# Designing an antibody Fv against a *Streptomyces* acyl carrier protein

The target was a *Streptomyces* acyl carrier protein with the sequence: MDETAGVTVAPADASGPAEADVVRTVVDALSSTLGVPGGVDAHDDFFELGGNSLLAAQTVALLRRRLGVKVTVRELFTARTAAALAALIGPRVLAARS

The starting antibody Fv had the sequence: VH: EVQLVQSGAEVKKPGASVKVSCKASGYTFTDFRIYWVRQAPGQGLEWIGEILPSMGITNFNEKFKSRATLTVDTSTSTAYLELSSLRSEDTAVYYCARLQRESYWGQGTLVTVSS VL: DIQMTQSPSSLSASVGDRVTITCKASQNVYTVLAWFQQKPGKAPKGLIYSATNLESGVPSRFSGSGSGTDFTLTISSLQPEDFATYYCQQRLTLPFTFGQGTKVEIK

Residues are numbered sequentially along each chain, without an antibody numbering scheme. The target site comprised a helical face around Ala20, Val23, Arg24, Ala83 and Ala86, an adjoining loop from Pro37 to Asp44, and helical Glu48 and Leu49. All structures and outcomes were model predictions, untested by experiment.

## Heavy-chain Tyr59 and light-chain Arg94

Tyrosine in place of heavy-chain Asn59, with arginine in place of light-chain Leu94, appeared in the model to impair binding severely. Leu94 had packed against target His43, while Asn59 had grazed His43 and Asp44. No reliable pose emerged, perhaps because the larger side chains crowded this loop. The starting Fv remained the working design.

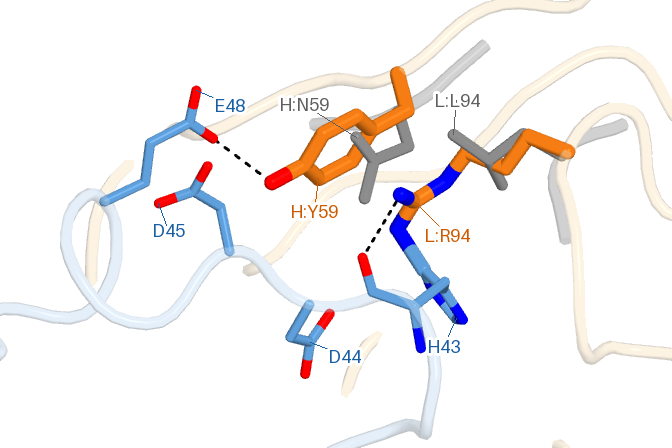
Light-chain Arg94 and heavy-chain Tyr59 near target His43, Asp44, Asp45 and Glu48, with old side chains gray, new ones orange and target residues blue. Throughout, dashed lines are the polar contacts of just the one model drawn; only those that persist from model to model count as bonds in the text.

## Heavy-chain Lys33

Lysine in place of heavy-chain Arg33, in CDR-H1, was predicted to favor binding. It lost arginine's packing against target Asp41 but kept the salt bridges to Asp41 and Asp44. Its smaller charged tip may have fitted this acidic pair better. The edit entered the working design.

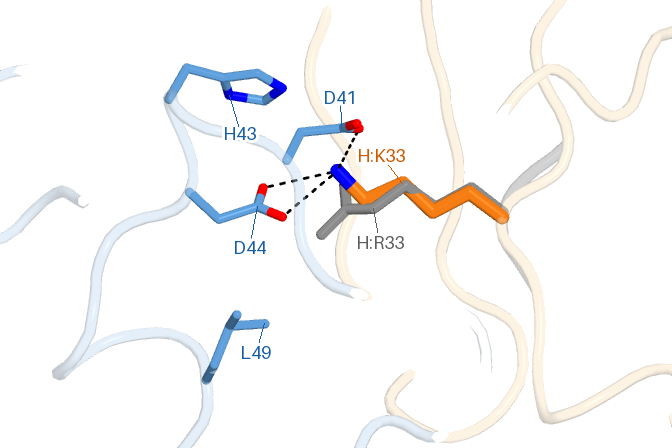
Lysine in place of heavy-chain Arg33, near target Asp41, His43, Asp44 and Leu49.

## Heavy-chain Leu57 with light-chain Lys91 and Thr94

With leucine in place of heavy-chain Ile57, lysine in place of light-chain Arg91 and threonine in place of light-chain Leu94, predicted binding strength grew. Arg91, in CDR-L3, had only brushed target His43, whereas Lys91 formed a salt bridge with Asp41. Packing at position 57 moved from target Leu49 to Glu48, and Thr94 stayed against His43. Light-chain Val32 and Leu92 also gained contact with target Val23. The bridge plausibly helped, although no edit was isolated. All three were carried forward.

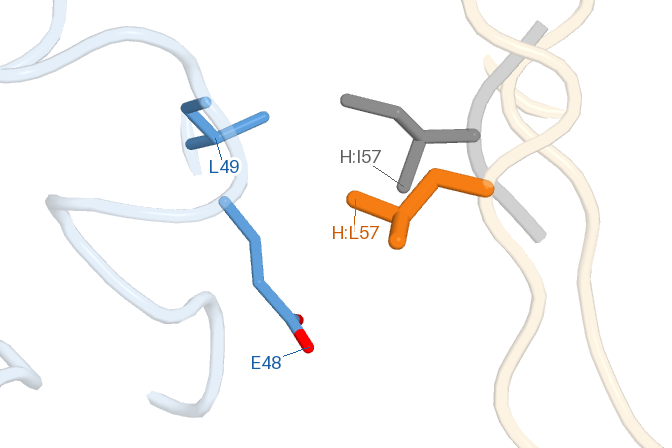
Leucine in place of heavy-chain Ile57, beside target Glu48 and Leu49.

## Heavy-chain Tyr31 and light-chain Gln91

Tyrosine in place of heavy-chain Asp31, with glutamine in place of light-chain Lys91, appeared to weaken modelled binding. Tyr31 kept the contacts with target Pro37 and Gly38 and added a backbone hydrogen bond to Gly39. Neutral Gln91, however, made no stable contact. Heavy-chain Gln100 now hydrogen-bonded to target Asp41, which may have been poor compensation for the lost salt bridge. Neither edit was kept.

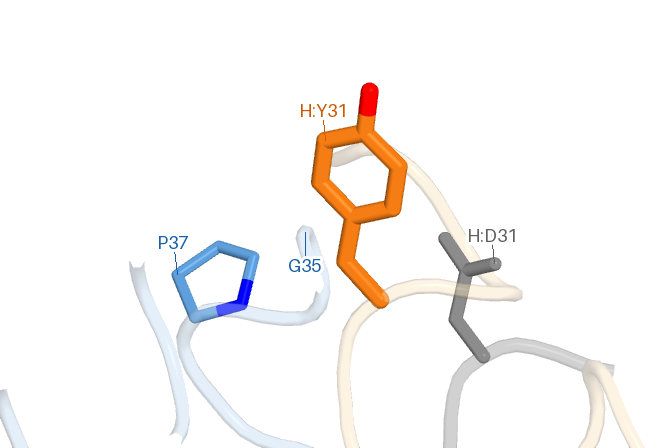
Tyrosine in place of heavy-chain Asp31, near target Gly35 and Pro37.

## Heavy-chain Lys57 with light-chain Val91 and Ile93

Lysine in place of heavy-chain Leu57, valine in place of light-chain Lys91 and isoleucine in place of light-chain Thr93 together disfavored predicted binding. Lys57 added a salt bridge to target Glu48, but Val91 gave up the one to Asp41. Ile93, like threonine, only skimmed target His43 and Ala83. This second setback on removing Lys91 suggested that its charge mattered. The working design was unchanged.

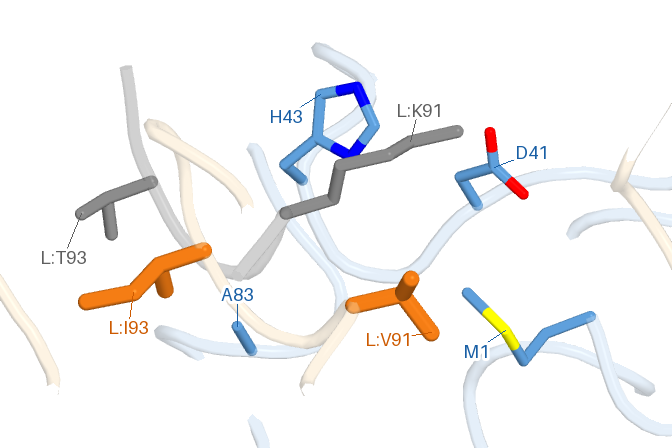
Light-chain Val91 and Ile93, with target Met1, Asp41, His43 and Ala83.

## Heavy-chain Tyr33 and Asn100 with light-chain Asp30

With tyrosine in place of heavy-chain Lys33, asparagine in place of heavy-chain Gln100 and aspartate in place of light-chain Tyr30, predicted binding strength shrank sharply. No dependable pose was found. The original residues had supplied, respectively, two salt bridges, a hydrogen bond to the target Gly39 backbone, and packing on target Ala20, Val23 and Ala86. Any of these could have been essential, and the variant was discarded.

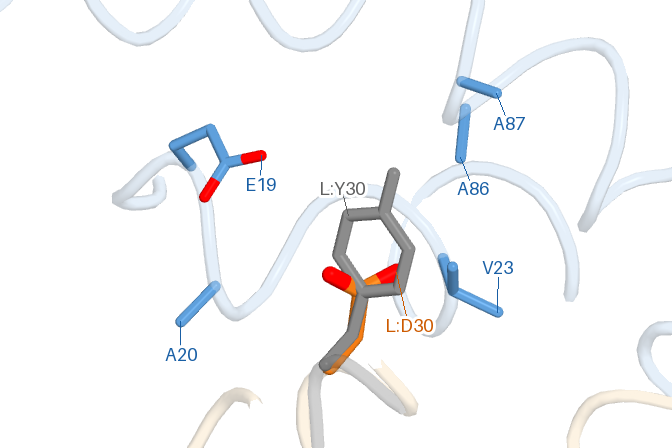
Aspartate in place of light-chain Tyr30, overlaid on the earlier pose near target Glu19, Ala20, Val23, Ala86 and Ala87.

## Light-chain Ile32

Isoleucine in place of light-chain Val32 appeared to have little effect on predicted binding. Both branched side chains packed against target Val23, and the extra carbon brought no new partner. Valine was retained.

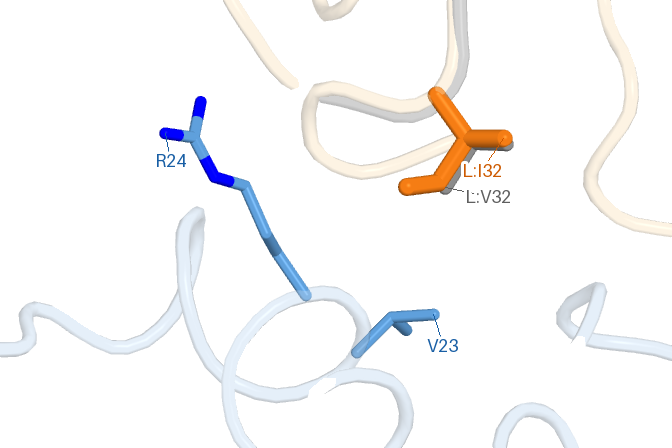
Isoleucine in place of light-chain Val32, beside target Val23 and Arg24.

## Heavy-chain Thr100 with light-chain Gly28 and Arg93

Threonine in place of heavy-chain Gln100, glycine in place of light-chain Asn28 and arginine in place of light-chain Thr93 strongly disfavored modelled binding. Thr100, in CDR-H3, was perhaps too short to reach the target Gly39 backbone and merely grazed Gly38. Both light-chain positions lost their marginal contacts, the pose shifted, and light-chain Val32 left target Val23. None was adopted.

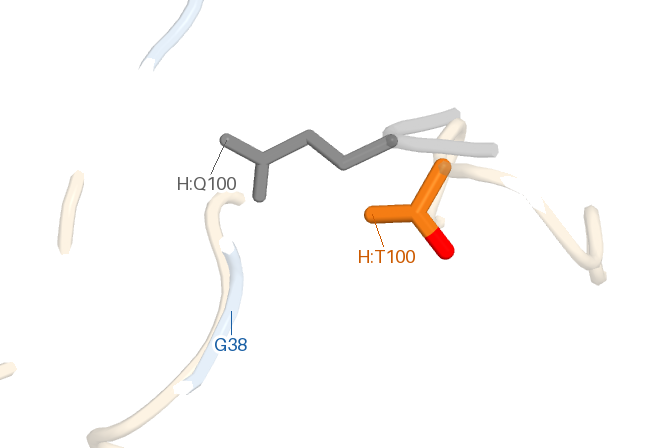
Threonine in place of heavy-chain Gln100 near target Gly38, with the old binder overlaid on the new pose.

## Light-chain Ile30

With isoleucine in place of light-chain Tyr30, predicted binding strength fell steeply. Tyrosine, in CDR-L1, had spanned target Ala20, Val23 and Ala86. Isoleucine touched Glu19, Ala20 and Val23 but missed Ala86, and light-chain Leu92 lost target Val23. Hydrophobicity alone therefore seemed insufficient without the ring's breadth and reach. Tyrosine stayed.

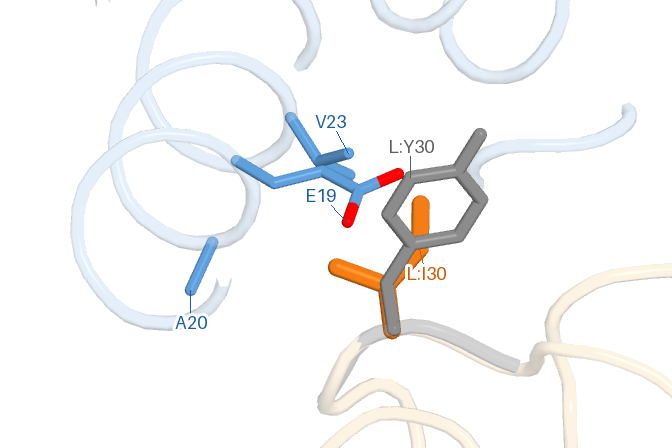
Isoleucine in place of light-chain Tyr30 near target Glu19, Ala20 and Val23, with the old binder overlaid on the new pose.

## Heavy-chain Lys100 and light-chain Glu30

Lysine in place of heavy-chain Gln100, with glutamate in place of light-chain Tyr30, appeared to impair predicted binding greatly. Glu30 retained only target Val23, its charge probably ill suited to a nonpolar patch bordered by Glu19. In a shifted pose, Lys100 packed on target Gly38 and hydrogen-bonded to the backbone of Val40 instead of Gly39. Heavy-chain Arg101 also approached the like charge of target Arg24. The pair was dropped.

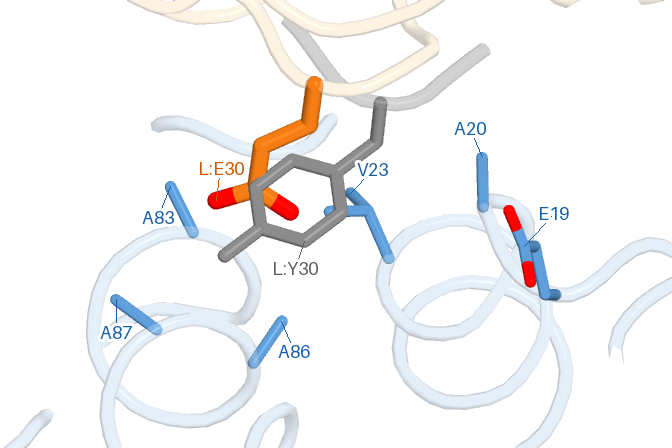
Glutamate in place of light-chain Tyr30, among target Glu19, Ala20, Val23, Ala83, Ala86 and Ala87.

## Heavy-chain Tyr33 and Asn55 with light-chain Asp30

Tyrosine in place of heavy-chain Lys33, asparagine in place of heavy-chain Met55 and aspartate in place of light-chain Tyr30 heavily disfavored predicted binding. Met55 had packed on target Leu49. The model again settled on no pose, this time with heavy-chain Gln100 intact, which cast suspicion on the two recurring edits. The working design stood.

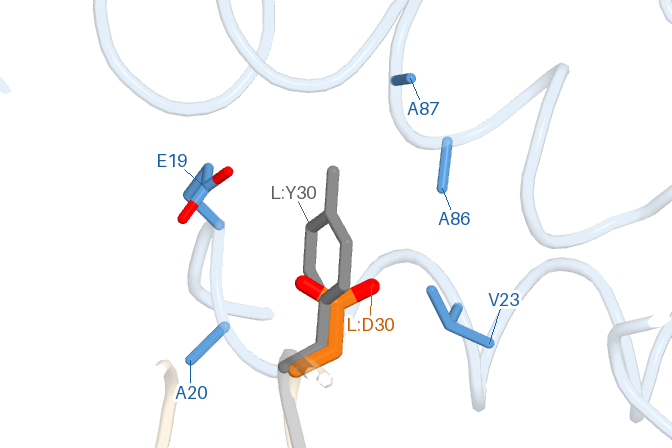
Light-chain Asp30 overlaid on the earlier pose, beside target Glu19, Ala20, Val23, Ala86 and Ala87.

## Light-chain Ser31 and His94

With serine in place of light-chain Thr31 and histidine in place of light-chain Thr94, computed binding strength dropped markedly. Ser31 exchanged packing on target Ala20 for a hydrogen bond to its backbone, while His94 kept the packing on target His43 and added a hydrogen bond. These contacts did not explain the loss. Both threonines were retained.

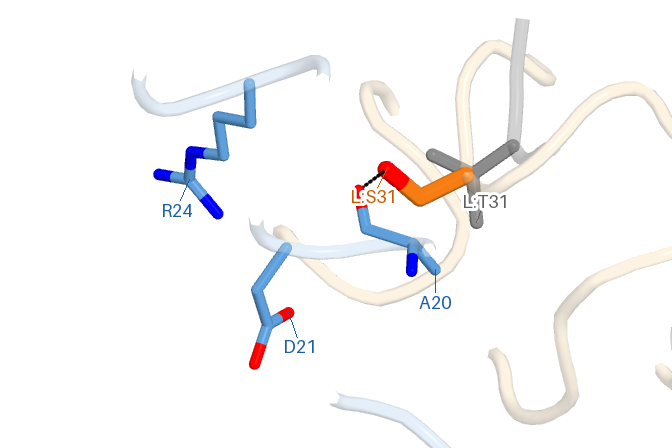
Serine in place of light-chain Thr31, near target Ala20, Asp21 and Arg24.

## Light-chain Leu96

Leucine in place of light-chain Phe96 appeared to leave predicted binding about the same. It still packed against target His43, suggesting that an aromatic ring was dispensable here. Small gains elsewhere, including heavy-chain Leu57 against target Leu49, brought no clear advantage, and phenylalanine remained.

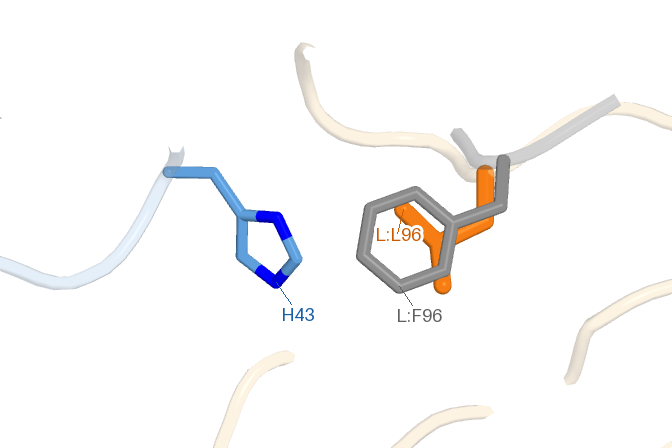
Leucine in place of light-chain Phe96, beside target His43.

## Heavy-chain Arg33 and Ser100

Arginine in place of heavy-chain Lys33, with serine in place of heavy-chain Gln100, strongly disfavored modelled binding. No credible pose remained. Since arginine had bridged target Asp41 and Asp44 in the starting Fv, the reversion alone seemed an incomplete explanation; serine may also have been too short to reach the target Gly39 backbone. Neither was carried forward.

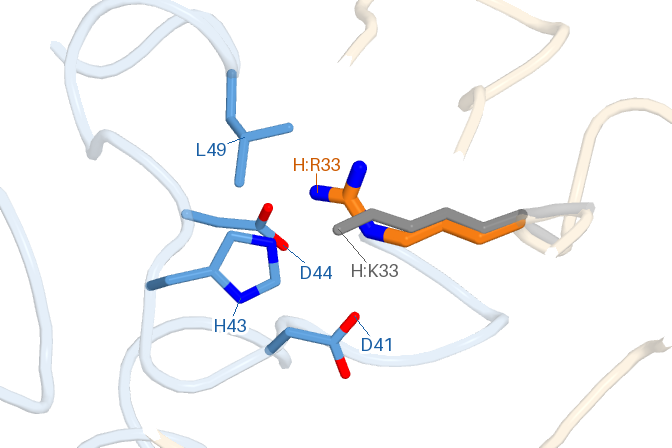
Arginine in place of heavy-chain Lys33, overlaid on the earlier pose near target Asp41, His43, Asp44 and Leu49.

## Heavy-chain Gly102 and light-chain Asp31

With glycine in place of heavy-chain Glu102 and aspartate in place of light-chain Thr31, predicted binding strength grew. Asp31 kept the packing on target Ala20, added a backbone hydrogen bond to it, and formed a salt bridge with Arg24, a basic residue in a largely acidic site. Position 102 made no stable contact in either form, but glycine may have relaxed CDR-H3: neighboring Arg101 gained a hydrogen bond to the target Pro37 backbone. Heavy-chain Asn59 also hydrogen-bonded to target His43. The two contributions could not be separated, and both edits joined the working design.

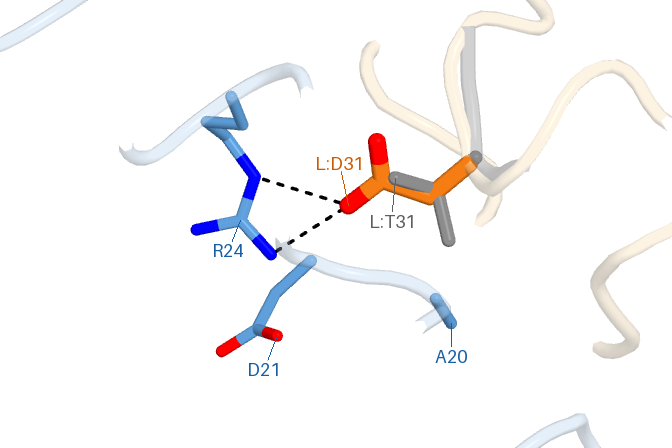
Aspartate in place of light-chain Thr31 near target Ala20, Asp21 and Arg24, with the old binder overlaid on the new pose.

## Light-chain Phe32

Phenylalanine in place of light-chain Val32 appeared to impair predicted binding. The ring reached beyond target Val23 to Arg24 and Ala42, but the pose shifted. Heavy-chain Asn59 and Gln100 lost their hydrogen bonds to the target loop, and light-chain Tyr30 lost target Ala86. The added bulk seemed to have displaced more useful contacts, so valine was kept.

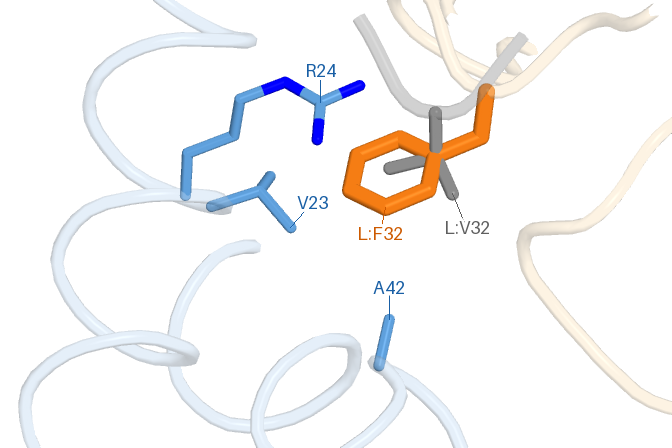
Phenylalanine in place of light-chain Val32, near target Val23, Arg24 and Ala42.

## The resulting design and the target's preferences

The best design carried heavy-chain Lys33, Leu57 and Gly102 with light-chain Asp31, Lys91 and Thr94. It was predicted to bind far better than the starting Fv, through a confidently modelled interface.

Its sequence was: VH: EVQLVQSGAEVKKPGASVKVSCKASGYTFTDFKIYWVRQAPGQGLEWIGEILPSMGLTNFNEKFKSRATLTVDTSTSTAYLELSSLRSEDTAVYYCARLQRGSYWGQGTLVTVSS VL: DIQMTQSPSSLSASVGDRVTITCKASQNVYDVLAWFQQKPGKAPKGLIYSATNLESGVPSRFSGSGSGTDFTLTISSLQPEDFATYYCQQKLTTPFTFGQGTKVEIK

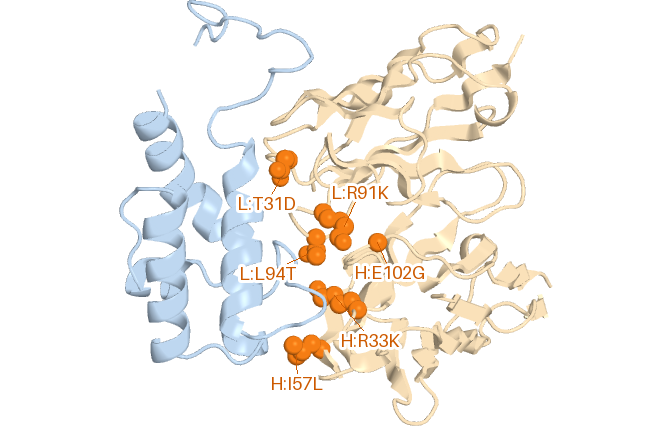
The final complex, with the target pale blue, the binder pale orange and side chains differing from the start as orange spheres.

The predictions favored charges matched to particular target residues: lysines at heavy-chain 33 and light-chain 91 for the acidic loop, and aspartate at light-chain 31 for Arg24. Of these, only Lys33 was tested alone. On the nonpolar helical face, they favored a broad tyrosine at light-chain 30 and valine or isoleucine at light-chain 32. Glutamine at heavy-chain 100 suited the backbone of target Gly39, while target His43 accepted light-chain Thr94 with either phenylalanine or leucine at 96.

The predictions argued against isoleucine at light-chain 30 and aromatic bulk at light-chain 32. Less certainly, because these edits came in combinations, they disfavored acidic residues at light-chain 30, removal of either lysine's charge, replacement of heavy-chain Gln100, and arginine or histidine at light-chain 94. Extra contacts did not pay when they came at the expense of these anchors.